The binder covers a patch of the bacterial UPF0235 protein DDZ40_04845 made of loops and adjoining strands, where exposed prolines and leucines lie beside lysines and arginines. The starting design is a 92-residue minibinder that meets this surface with its second and third helices and the loop between them.

Target sequence: MNVEIRVIPNAKKNAITRTGDGITVRLTALPLEGRANEELIRYLSDVLKVRKSAIRIVRGEKNRRKVLDIPIDEKLLHTLLGDPV

Starting binder sequence: MSKKEIKKQLRKSAKEIFRLVIRESNLSEADKWTLYYYYLHPWYEEEELTEEMFEDMVELFDVLKGYLNKKGKKELDKLTKKYKKILKKLKQ

All structures and outcomes here are computed predictions, plausible but untested by experiment. Each mutant is made from, and compared with, the best design so far, called the template. Edits always refer to binder residues.

## Y39M

Y39, in helix 2, rests against target P31. Set against the template, the Y39M mutant is predicted to bind worse, and Y39 stays. The mutant cannot be placed reliably on the target; a flexible methionine probably covers the proline less well than a flat ring.

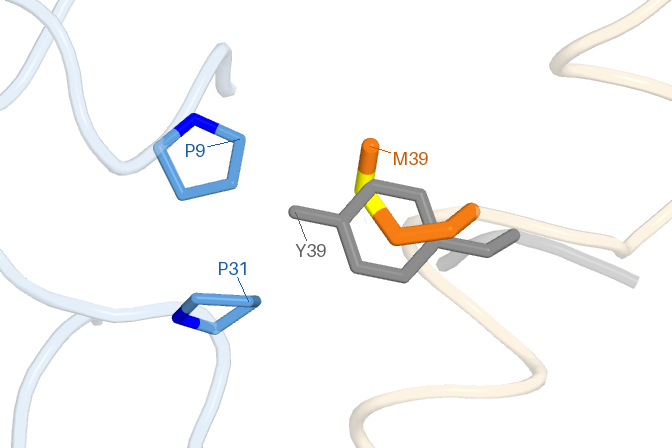
Y39M near target P9 and P31, with the old side chain gray, the new one orange and target residues blue. Dashes in these pictures mark polar contacts in a single prediction; a bond that most other predictions lack is treated as absent in the text.

## Y37G

Y37G removes a helix 2 side chain that lies against target K62. The result is a better predicted binder, which becomes the template. G37 only grazes target K62, N63 and R64, so the loss of bulk may let the helix settle against this loop.

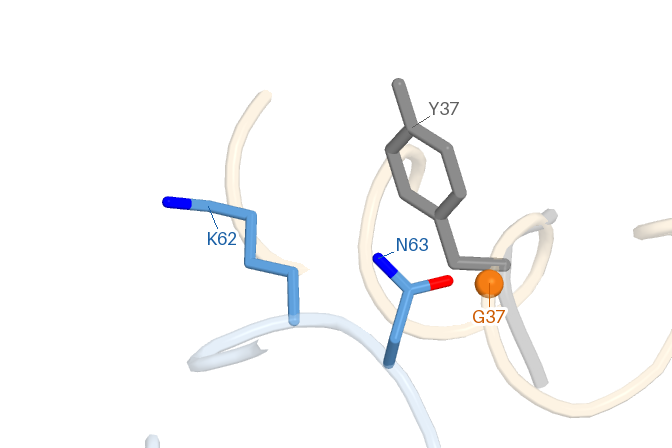
Y37G beside target K62 and N63.

## Y38W

Y38W enlarges a helix 2 ring nestled among target V7, P9, P31, N63 and R64. The modelled interface is likely far worse than the template's, and Y38 stays. No dependable binding arrangement emerges, suggesting that tryptophan does not fit this site.

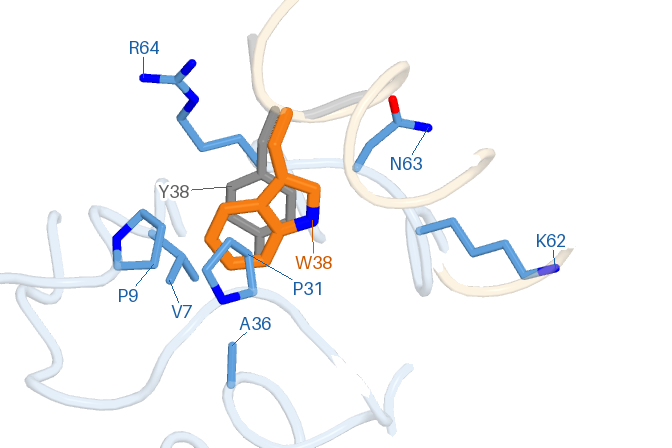
Y38W among target V7, P9, P31, N63 and R64.

## Y38R and Y67R

Arginine replaces both Y38, in the site around target P9 and P31, and Y67 in helix 3, which touches target L32. Predicted binding is far worse, and neither edit is kept. The binder's position becomes uncertain. Both edits bring charge to nonpolar groups, a plausible cost, but their effects cannot be separated.

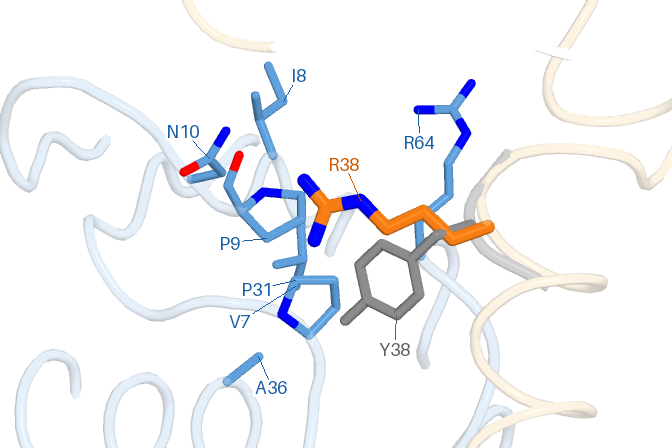
Y38R, overlaid on the template's pose, with target V7, P9, P31 and R64.

## D31F and W43D

D31, in helix 2, touches target L32 and hydrogen-bonds to the backbone of target E33, while W43, in the binder's loop, lies against target N63 and R65. Together, D31F and W43D give a far worse predicted binder, and the template stands. No reliable complex is obtained. Phenylalanine cannot make aspartate's hydrogen bond, though this mutant alone cannot assign the loss to either edit.

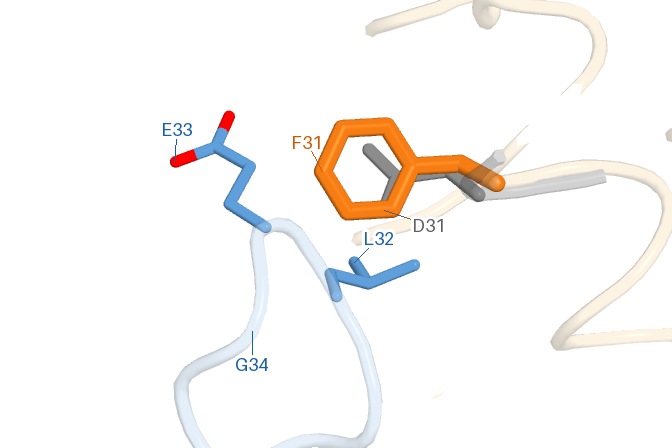
D31F beside target L32, E33 and G34.

## W43D

W43D alone replaces the loop tryptophan that contacts target N63 and R65. The computed interface is likely better, and the edit is carried forward. D43 lies against target R65, where a negative charge probably suits the basic surroundings. This points to D31F as the likely cause of the preceding loss.

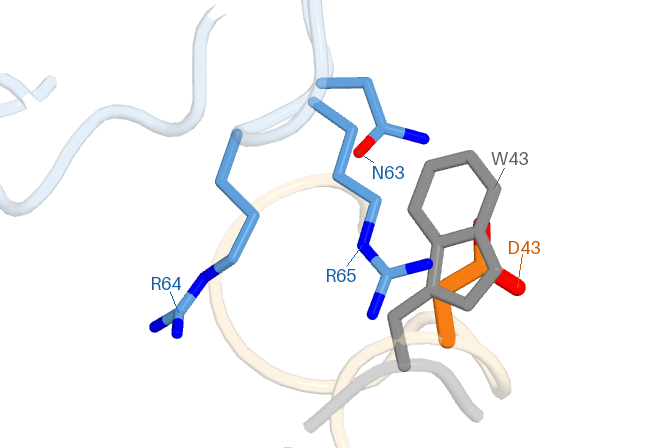
W43D beside target N63, R64 and R65.

## Y38W with D43 present

Y38W is repeated on the new template, where Y38 also touches target K62 and makes a backbone hydrogen bond to target R64. Binding is again predicted to be far worse, and the edit is dropped. The mutant has no well-defined placement, so the altered loop apparently does nothing to accommodate the larger ring.

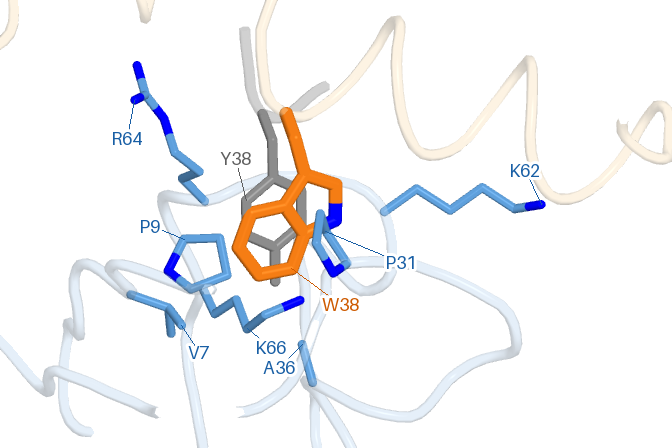
Y38W among target V7, P9, P31, K62, R64 and K66.

## W33E

W33E puts an acid in helix 2 where tryptophan leans on target K62. It yields a better predicted binder and joins the template. E33 forms a salt bridge with that lysine, suggesting that pairing with its charge is worth more than covering it with a ring.

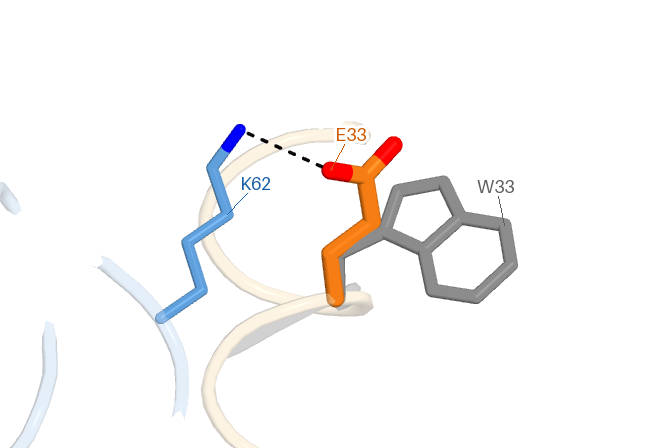
W33E beside target K62.

## Y38E

Y38E places an acid where the tyrosine contacts target V7, P9, P31 and K62 through R64. The modelled interface is likely far worse, so Y38 remains. No trustworthy pose results. Despite the basic residues nearby, glutamate probably cannot replace the ring's packing against valine and proline.

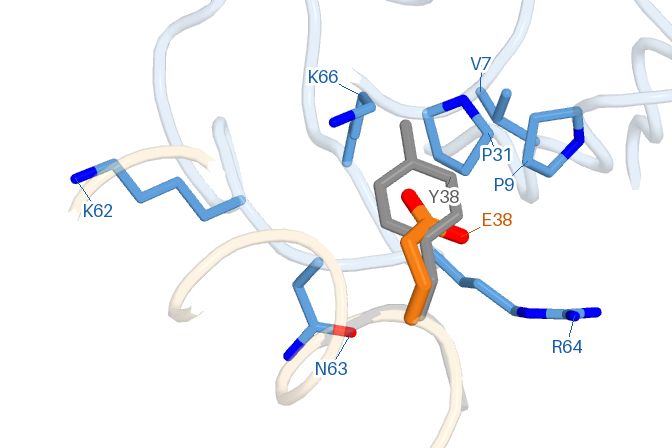
Y38E among target V7, P9, P31, K62, R64 and K66.

## M53D

M53, in helix 3, touches target I8. Against the template, the M53D mutant is predicted to bind better, and it is adopted. D53 keeps that contact and adds a salt bridge to target R26, while binder Y38 gains a hydrogen bond to target K66. Both additions may contribute.

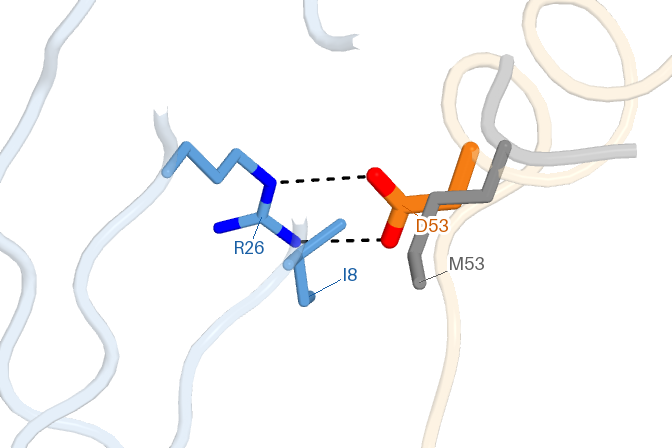
M53D beside target I8 and R26.

## E33Y and E52D

E33Y replaces the glutamate that lies along target K62 and pairs with its charge; E52D shortens a helix 3 residue that only brushes target K12. The pair makes a worse predicted binder and is discarded. Y33 touches K62 without a salt bridge, D52 has no stable partner, and binder Y38 loses its contacts with target K62 and K66. The lost charge pair is a likely cause, consistent with W33E, although neither edit is isolated.

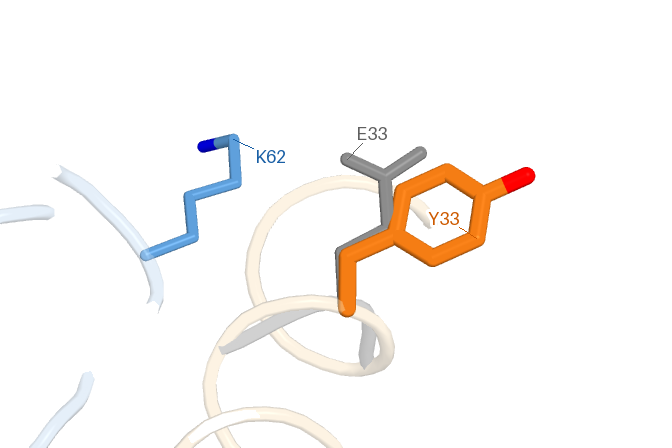
E33Y beside target K62.

## E47W

E47W replaces a loop glutamate that touches target R6 and forms a salt bridge with it. The computed interface is likely about equal to the template's, and E47 stays. W47 lies against target R64 instead, and binder Y38 loses its hydrogen bonds to target R64 and K66. The new packing may offset the lost polar contacts.

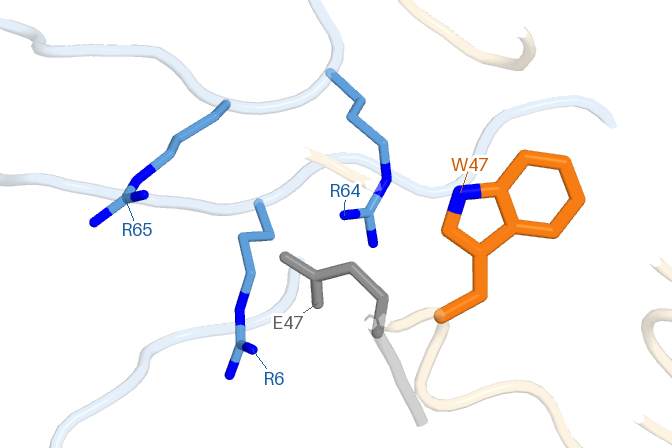
E47W near target R6, R64 and R65.

## Y44F

Y44F removes the hydroxyl from a loop tyrosine that covers target N63, R64 and R65 and hydrogen-bonds to the backbone of both arginines. Predicted binding is roughly equivalent, and the template keeps Y44. F44 only skims R64, and binder Y38 loses its bond to target K66. The contacts do not explain why this costs so little.

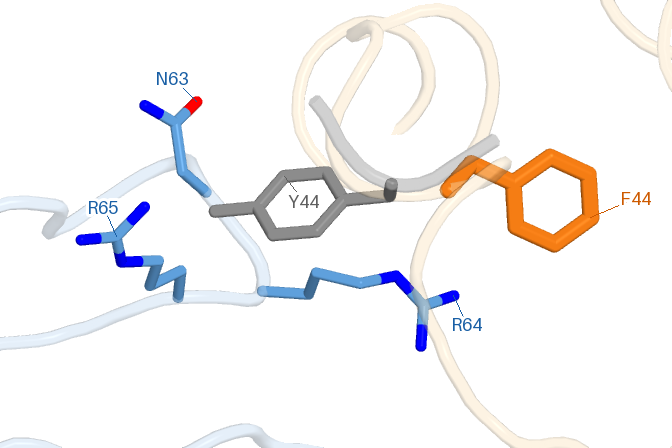
Y44F beside target N63, R64 and R65.

## Y38K

Y38K substitutes lysine for the ring that sits against target V7, P9 and K62 through R64 and hydrogen-bonds to target K66. This is a far worse predicted binder and is set aside. Its placement is unresolved. With larger, acidic and basic replacements all faring badly, the site appears to need an uncharged ring of tyrosine's size.

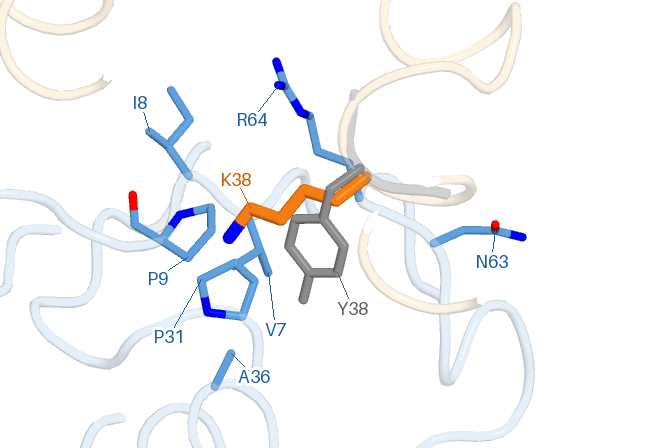
Y38K, overlaid on the template's pose, with target V7, P9, P31, N63 and R64.

## A30S and D56Q

A30, in helix 2, scarcely reaches target K62, while D56, in helix 3, makes a salt bridge with target K12 and a backbone hydrogen bond to target N10. With A30S and D56Q, the modelled interface is likely better, and both are kept. S30 remains peripheral, and Q56 retains the backbone bond while resting against K12. Binder E48 gains a salt bridge to target R6, and binder Y38 loses touch with K62. The new bridge may help, but neither edit can be credited alone.

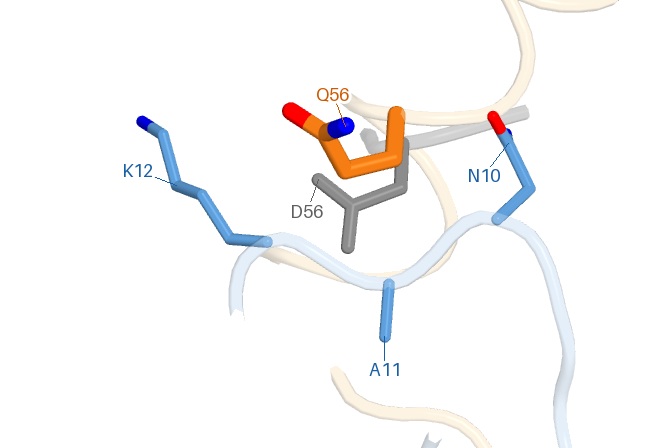
D56Q beside target N10, A11 and K12.

## V63I

V63I adds a carbon to a helix 3 side chain that contacts target L30. The mutant is predicted to bind about as well as the template, and V63 stays. I63 meets the same leucine, so the extra bulk seems to find nothing new to cover.

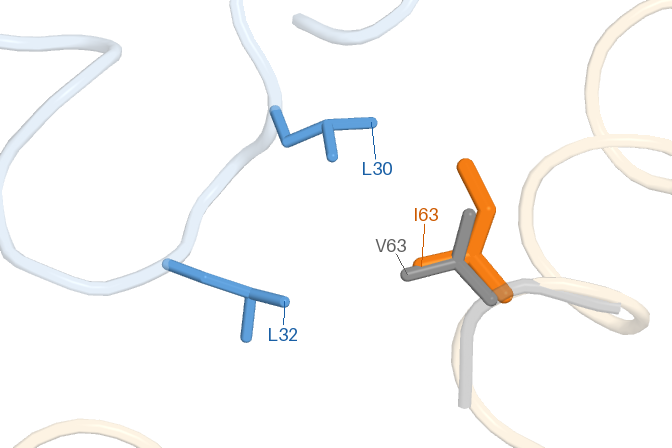
V63I near target L30 and L32.

## G37S

G37S adds a small side chain where helix 2 passes lightly over target K62, N63 and R64. It gives a worse predicted binder, and G37 is retained. S37 touches and hydrogen-bonds to N63. Binder L35 gains contact with target L32, and binder D43 with target R64 and R65, but binder Y44 loses its packing on those arginines. Since glycine outranks both serine and tyrosine, even a small side chain here may shift how the binder sits.

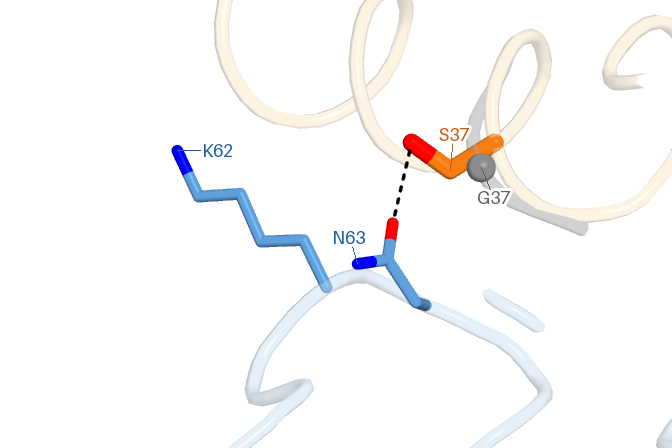
G37S beside target K62 and N63.

## The resulting design

The best design carries A30S, W33E, Y37G, W43D, M53D and D56Q. It is predicted to bind far better than the start, with a confidently modelled interface.

Final binder sequence: MSKKEIKKQLRKSAKEIFRLVIRESNLSESDKETLYGYYLHPDYEEEELTEEDFEQMVELFDVLKGYLNKKGKKELDKLTKKYKKILKKLKQ

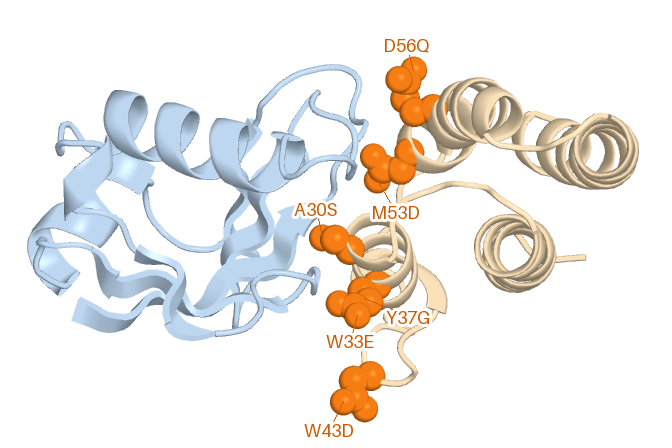
The final complex, with the target pale blue, the binder pale orange and side chains that differ from the start as orange spheres.

## What the target wants

The predictions favor tyrosine at binder position 38, seated among target V7, P9, P31, N63 and R64 and hydrogen-bonded to K66. Around it, binder T34, Y39 and L60 cover target P31, and nonpolar V63 and L64 meet target L30 and L32. Binder D31 bonds to the backbone of target E33.

They also favor acids facing the target's basic residues: binder E33 at K62, D43 near R65, E46 at R6 and R65, E48 at R6 and D53 at R26. Not every salt bridge appears necessary, since position 47 tolerates tryptophan and position 56 accepts glutamine alongside A30S. Y44F and V63I make little predicted difference.

Position 37 does best as glycine. The predictions argue against adding a side chain there, against methionine at 39, probably against aromatic rings at 31 and 33, and most consistently against a larger or charged residue at 38.